# Interface mutations in a minibinder against the UPF0235 protein EON61_02940

The starting design was a 78-residue minibinder that laid a β-sheet across two helices of its target, the UPF0235 protein EON61_02940 from unclassified Alphaproteobacteria. All structures and effects described here came from computational prediction and assessment of the interface, not from measurement.

Target sequence: MTTPCWRLVPGGAELRVRAQPNASKDAIEGQGEDASGQTYLKVRVRAVPEKGKANAAIEKLLARALGLAGSAVAIEKGETQRIKTVRISADGSIGAAIQALLDARDDR

Starting design: SFEVYRFRSRLVRAVYVLKDKRFSRVYVFDKRARTFGAAAYDPKKRSFKSLGKKYSPEVAREIERGYREVEREVRRQQ

Here is the predicted structure of the unmutated complex.
């Protein structure tokens, strides 16, 4: 049984992300799952994992993909970890957008 | 209130979002370029903004085709 990696909260949503810094490109790679059954959105960024550079790149990538202002996406937890909690400030339709990101690698 | 309609074809997977029965946004996965993006709805033109600047003409046409299919479905439900 898998737990959803996102939920609606007042003012937007929370989303669990697994980030790979130092990648060859910035990309959103769909849903992933670890051995414990925890799910997350897979994200790659070129930025190095130092001095908040990767975090800023993750926030920018997600904001662009969701059609939001850069200030609408912020990492709340896991600033120094690969698994991060992202807060997204948006109206309630944001859940549909997040699900679309999770399905990015799905050929359905 | 929000409603969500999905569309897929060989070139795209798209999700159309309506707010209060009116089109608001489309979220697009371009299968060939493997890129994800979004476009806002322009109610004056009855189309999505900047598709030709963001997507190839082929992909933009597919997004418009999905829009028309969703528009028909929405009208059928009324």
């Amino acid at each position: 049984m898998t737990t959803p990696c996102w939920r609606l909260v007042p003012g937007g949503a929370e989303l669990r992300v697994r980030a790979q810094p130092n990648a060859s490109k910035d990309a959103i790679e769909g849903q992933g799952e670890d051995a414990s059954g925890q799910t997350y959105l897979k994200v790659r960024v070129r930025a190095v994992p130092e001095k908040g550079k990767a975090n800023a790149a993750i926030e920018k990538l997600l904001a662009r993909a969701l059609g939001l202002a850069g200030s609408a996406v912020a990492i709340e937890k896991g600033e120094t970890q690969r698994i991060k909690t992202v807060r997204i400030s948006a109206d309630g339709s944001i859940g549909a957008a997040i699900q679309a990101l999770l399905d990015a690698r799905d050929d359905r | 209130s929000f409603e969500v309609y999905r569309f897929r074809s060989r070139l795209v997977r798209a999700v159309y979002v309506l707010k209060d029965k009116r089109f608001s946004r489309v979220y697009v996965f371009d299968k060939r370029a493997r890129t994800f993006g979004a476009a806002a709805y322009d109610p004056k033109k009855r189309s999505f903004k900047s598709l030709g600047k963001k997507y190839s003409p082929e992909v933009a046409r597919e997004i418009e085709r999905g829009y028309r299919e969703v528009e028909r479905e929405v009208r059928r439900q009324q």

Binder residues F2, V4, Y27, F29 and F36 covered a largely nonpolar, alanine-rich surface of the target. At its edges, binder R25 hydrogen-bonded to the backbone of target G67, while binder R8, R13 and K31 met the target's C-terminal tail. Each candidate was made from, and compared with, the best design so far. All mutations were in the binder.

## The C-terminal tail and the helical face

The first candidate, K31R, replaced a loop lysine that formed a salt bridge with target D107. Its predicted effect was to leave binding much as it was. Arginine kept the bridge, packed against D107 and hydrogen-bonded to its backbone. Binder F36 gained contact with target I28 and A104, while binder F29 lost A104. The added contacts brought no clear return, and K31 was retained.

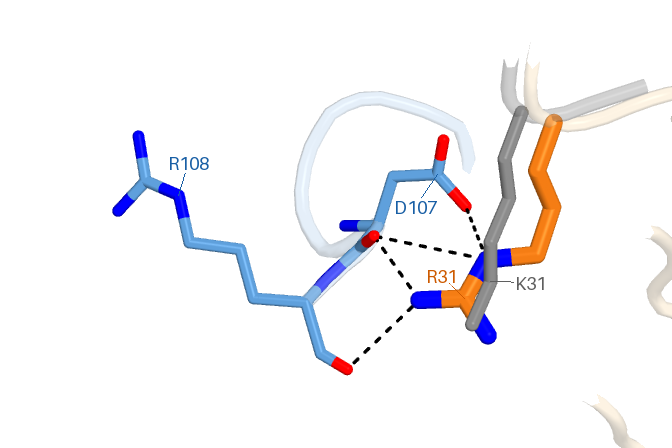
K31R beside target D107 and R108, with the old side chain in gray, the new one in orange and target residues in blue. Only one of the repeated predictions is pictured each time, with dashes for its possible hydrogen bonds; a bond that most other predictions lack is treated as absent in the text.

R6Y altered a strand 1 arginine that only grazed target Q99 and D103. The modelled grip on the target loosened, and the candidate was dropped. No reliable pose was obtained, so the cause was uncertain, but a rigid aromatic ring may have suited this polar, acidic edge less well than a flexible cation.

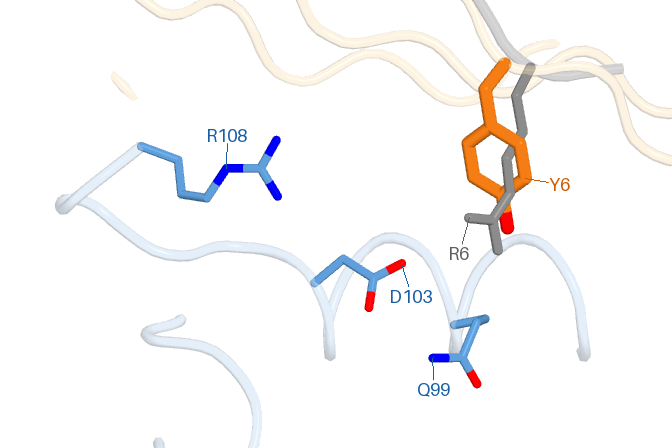
R6Y with target Q99, D103 and R108.

F36Y added a hydroxyl to the strand 4 phenylalanine that rested on target A65, A100 and L101. Predicted affinity declined from that of the best design so far, and F36 was kept. The complex could not be modelled with confidence. Burying a hydroxyl without a hydrogen-bonding partner is costly, which may explain the result on so nonpolar a patch.

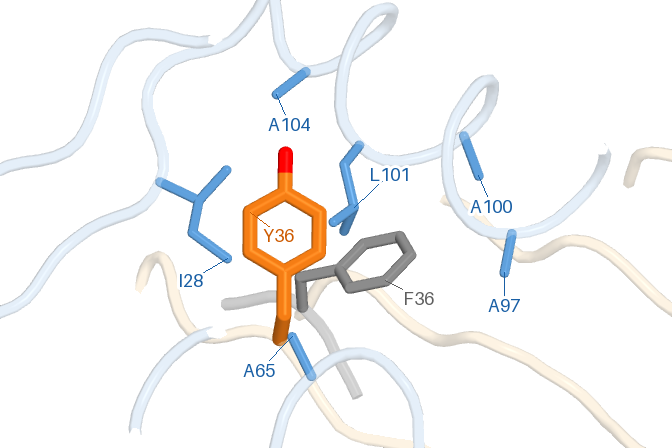
F36Y with target I28, A65, A97, A100, L101 and A104.

K31I removed the charge that paired with target D107. Computed binding was essentially flat, and the mutation was not adopted. Isoleucine made no lasting target contact, and binder R8 stopped packing against target R108. Since neither elaborating nor removing the salt bridge mattered, it probably contributed little, as is common for solvent-exposed ion pairs.

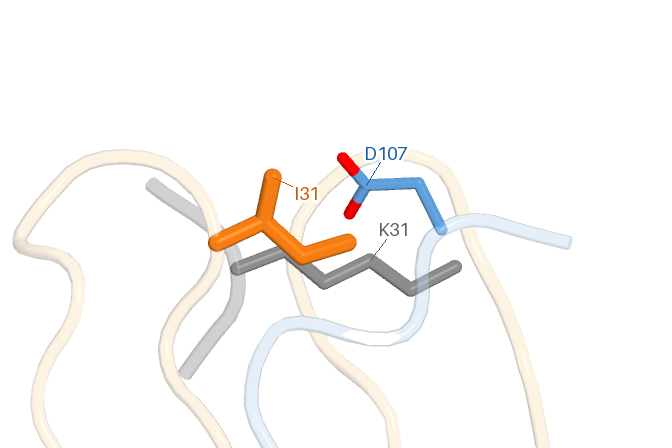
K31I beside target D107.

V4F enlarged a strand 1 residue that sat against target A96. The change was predicted to be neutral for binding, so V4 stayed. The ring reached target S93 as well as A96, and binder R25 gained a hydrogen bond to the backbone of target L66, while binder R8 lost its packing on target R108. The site apparently had room for a larger hydrophobe without rewarding it.

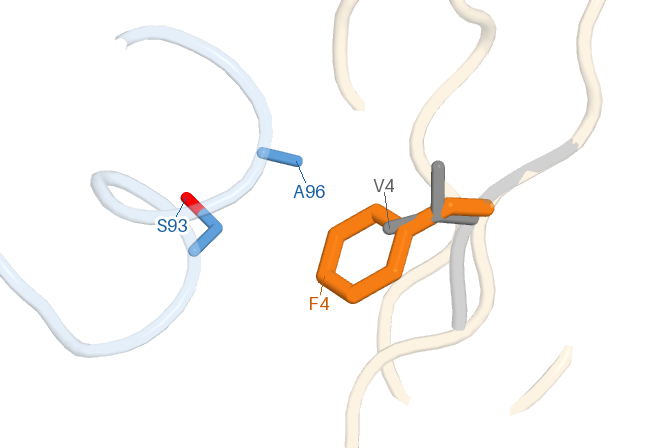
V4F with target S93 and A96.

## The loop before strand 3 and the polar rim

K21G removed a loop side chain that had no persistent contact with the target. This candidate was expected to bind more tightly and became the best design so far. Glycine made no contact either, but binder L51 now packed against target G67, binder R25 bonded to the backbone of target L66, and binder R8 lost its packing on target R108. The R8 and R25 changes had also accompanied V4F, without benefit. Glycine's backbone freedom may have eased the turn and let the sheet settle differently.

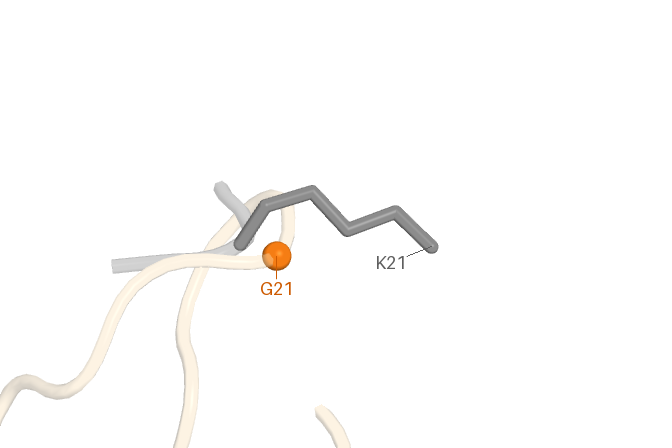
K21G, with no target residue close enough to be drawn.

R34E reversed the charge of a strand 4 residue that brushed target A104 and, in the starting design, had lain near the like-charged target R105. The mutation left predicted binding about where it was and was not carried forward. Glutamate formed a salt bridge with target K25, but this peripheral site seemed largely indifferent to the sign of the charge.

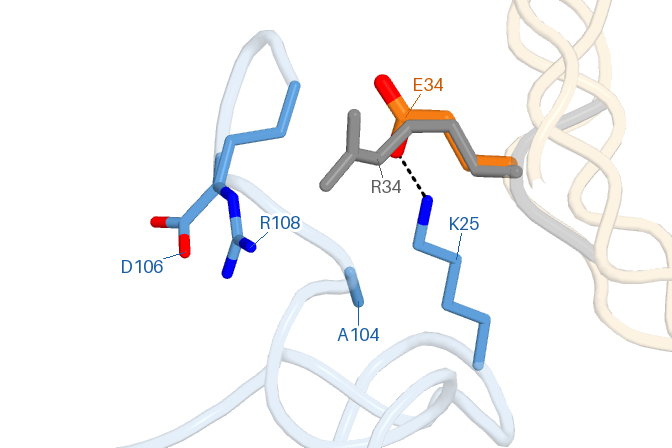
R34E with target K25, A104, D106 and R108.

R13A truncated a strand 2 arginine that packed against target D103 and hydrogen-bonded to its backbone. The candidate's computed hold on the target weakened, and R13 was kept. Alanine maintained no contact. A long, positively charged hydrogen-bond donor probably suited the end of this helix, where backbone carbonyls and aspartates cluster.

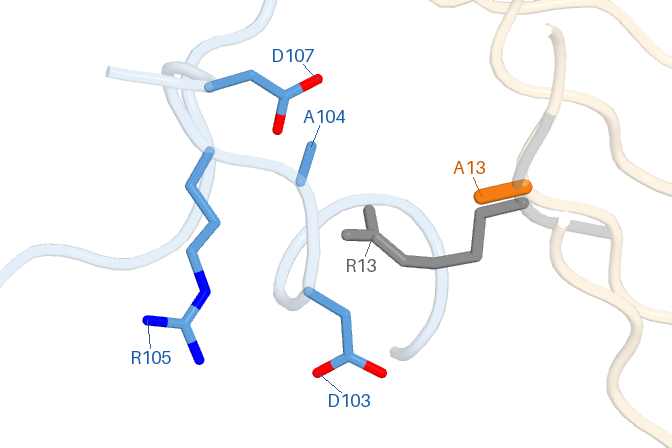
R13A with target D103, A104, R105 and D107.

## Strands 1, 3 and 4 over the target helices

A38I placed a branched side chain on strand 4, where alanine lightly touched target A65, L66 and G67. Predicted affinity fell far below that of the best design so far, and the candidate was discarded. The prediction gave no dependable pose. The light contact of alanine may have reflected a close approach to the target backbone, with no space to fill.

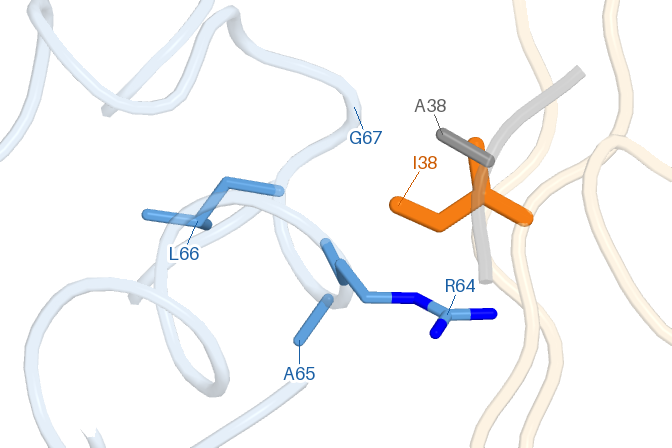
A38I with target R64, A65, L66 and G67.

F2V+R34K+F36K changed three sites. Binder F2 lay on target G92 and S93, R34 grazed target A104, and F36 now packed against target I28, A65, A100, L101 and A104. Modelled binding was sharply down, and none of the mutations was kept. The binder could not be placed confidently, and the loss could not be assigned to one change. Shrinking one aromatic residue and putting a charge on a hydrophobic patch were both plausible causes.

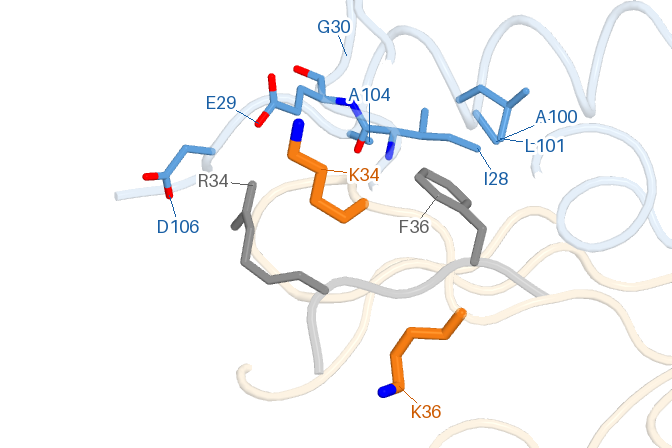
F36K and R34K laid onto the earlier design's pose, with target I28, E29, G30, A100, L101, A104 and D106.

F2Q substituted a polar side chain for the ring on target G92 and S93. It was predicted to be strongly destabilizing for binding and was not retained. Glutamine still touched S93 but no longer G92. Glycine leaves the backbone exposed for a flat ring to lie on, and a flexible amide was probably a poor replacement.

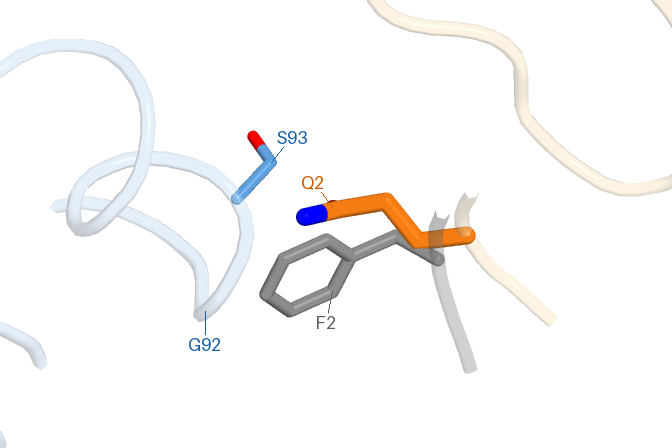
F2Q with target G92 and S93.

V26A shortened a strand 3 residue that made no steady contact with the target. The candidate was expected to bind more tightly than the K21G design and replaced it as the best design so far. Alanine did not engage the target either, so the contacts offered no explanation. An indirect effect on the neighbouring binder residues R25 and Y27 was possible.

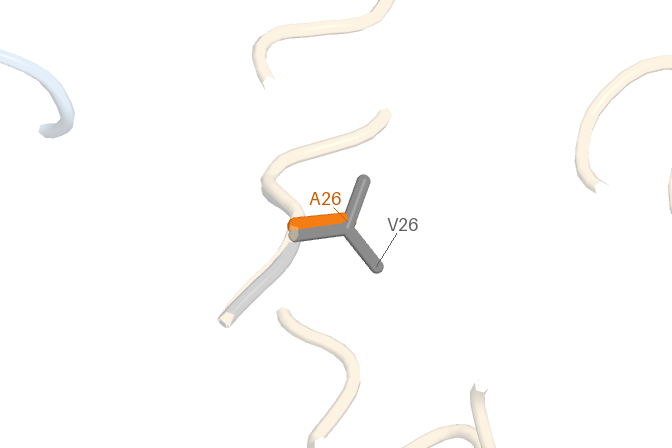
V26A, with no target residue near enough to be shown.

A38V introduced a smaller branched residue than isoleucine at the alanine skimming target A65, L66 and G67. It greatly reduced predicted binding, and A38 remained. Valine did pack against L66, but even its modest extra bulk may have held the sheet away from the target.

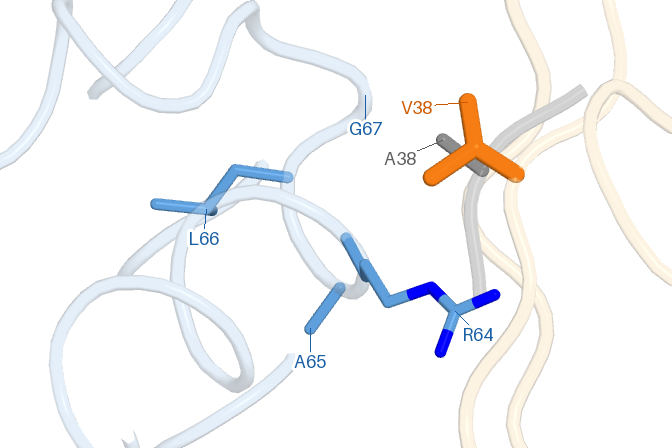
A38V with target R64, A65, L66 and G67.

R13I+Y27W+F29I replaced an arginine then salt-bridged to target D106, along with the strand 3 rings resting on target A97 and A104, respectively. The modelled grip loosened markedly, and the set was abandoned. No trustworthy pose emerged. Loss of the arginine may have contributed, given R13A, but the effects of the three mutations could not be separated.

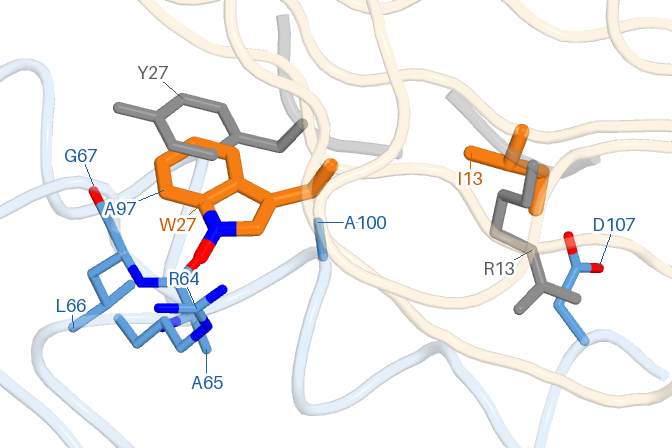
Y27W and R13I with target R64, A65, L66, G67, A97, A100 and D107.

R6Q+Y27H+F29Y altered the same rings on target A97 and A104, together with the arginine just reaching target Q99. Predicted affinity showed a large decline from the best design so far, which was left unchanged. H27 and Y29 preserved their predecessors' contacts and binder F36 picked up target A104, while Q6 made no stable contact. More polar rings may have been harder to bury against alanines, although no mutation was isolated.

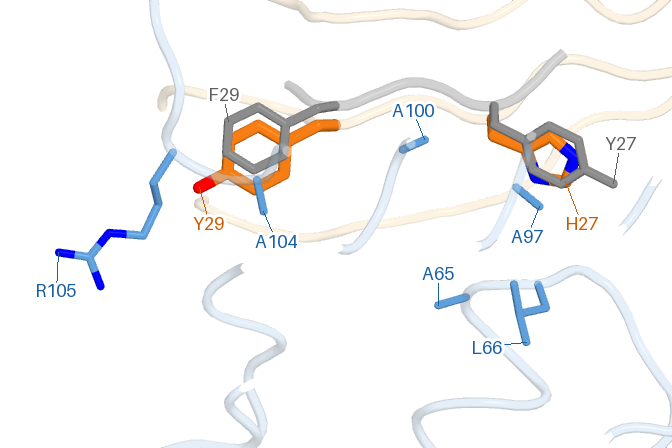
Y27H and F29Y with target A65, L66, A97, A100, A104 and R105.

## Outer strand positions and the edges of the site

F23P+S47R+S50A changed one residue on strand 3 and two on strand 5, none in sustained contact with the target. Computed binding was up, and all three were carried forward with K21G and V26A. The new residues also stayed clear of the target, leaving the gain unexplained by contacts. Proline might have stiffened the backbone beside the loop, but no single mutation could be credited.

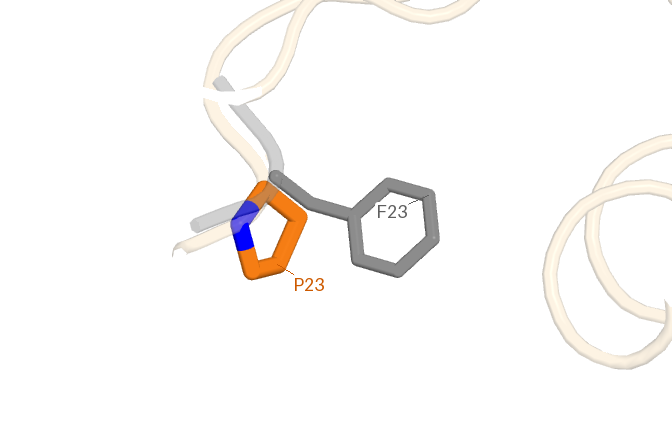
F23P, with no target residue within drawing range.

K19L replaced a strand 2 lysine that formed a salt bridge with target D91. The change was predicted to destabilize binding and was not adopted. Leucine held no contact with the target, although binder R13 gained a hydrogen bond to the backbone of target R108. This ion pair appeared to matter more than the one at binder position 31, perhaps because it adjoined the patch covered by binder F2.

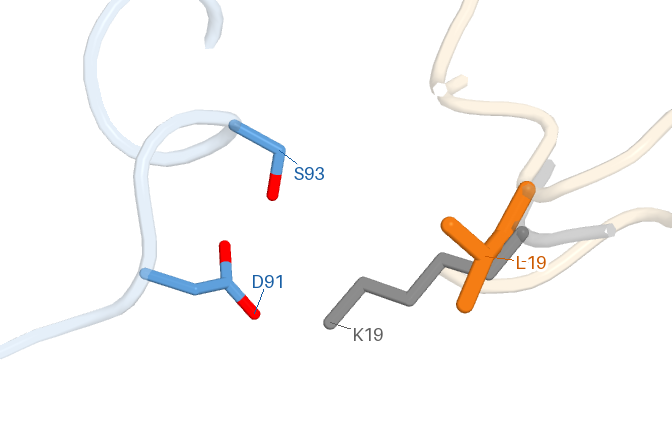
K19L with target D91 and S93.

A38K put a long, charged side chain in place of the alanine close to target A65, L66 and G67. The candidate was expected to bind far less tightly and was set aside. Its pose was unresolved. Lysine, isoleucine and valine differ in chemistry but are all larger than alanine, making crowding the simplest shared explanation.

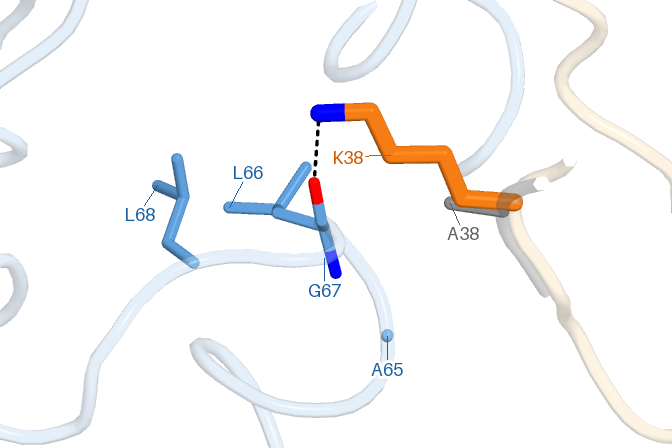
A38K with target A65, L66, G67 and L68.

## The overall interface

The best design overall carried K21G+F23P+V26A+S47R+S50A. It was predicted to bind far better than the starting design, with a confidently modelled interface.

Final design: SFEVYRFRSRLVRAVYVLKDGRPSRAYVFDKRARTFGAAAYDPKKRRFKALGKKYSPEVAREIERGYREVEREVRRQQ

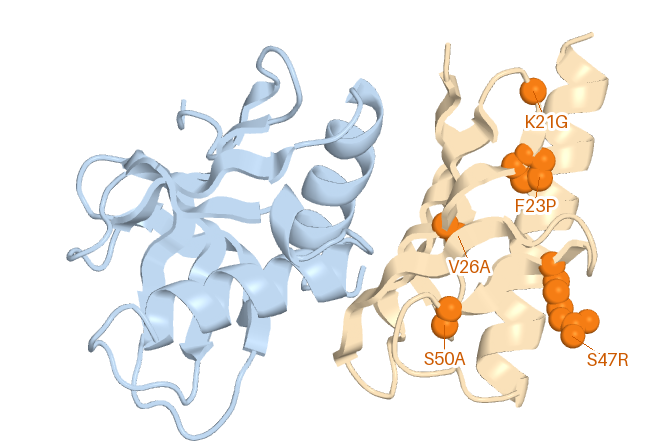
The final complex, with the target in pale blue, the binder in pale orange and side chains that differ from the start as orange spheres.

The predictions favored a close-fitting hydrophobic sheet, with phenylalanine at binder position 2 over target G92 and S93, and at position 36 over target A65, A100 and L101. Binder Y27 and F29 covered target A97 and A104, though they were varied only in combinations. Binder V4, V15 and L51 completed the packing on target A96, A100 and G67, respectively, and binder R25 bonded to the backbone of target L66 and G67. At the rim, the predictions preferred K19 opposite target D91, arginine over tyrosine at position 6, and arginine over alanine at position 13. Binder positions 4, 31 and 34 tolerated the single substitutions tried.

The predictions disfavored added polarity at binder positions 2 and 36 and every enlargement of A38. Additional side-chain contacts did not in themselves help. Each computed gain came from residues with no steady target contact, suggesting that the scaffold supporting the binding face deserved as much attention as the face itself.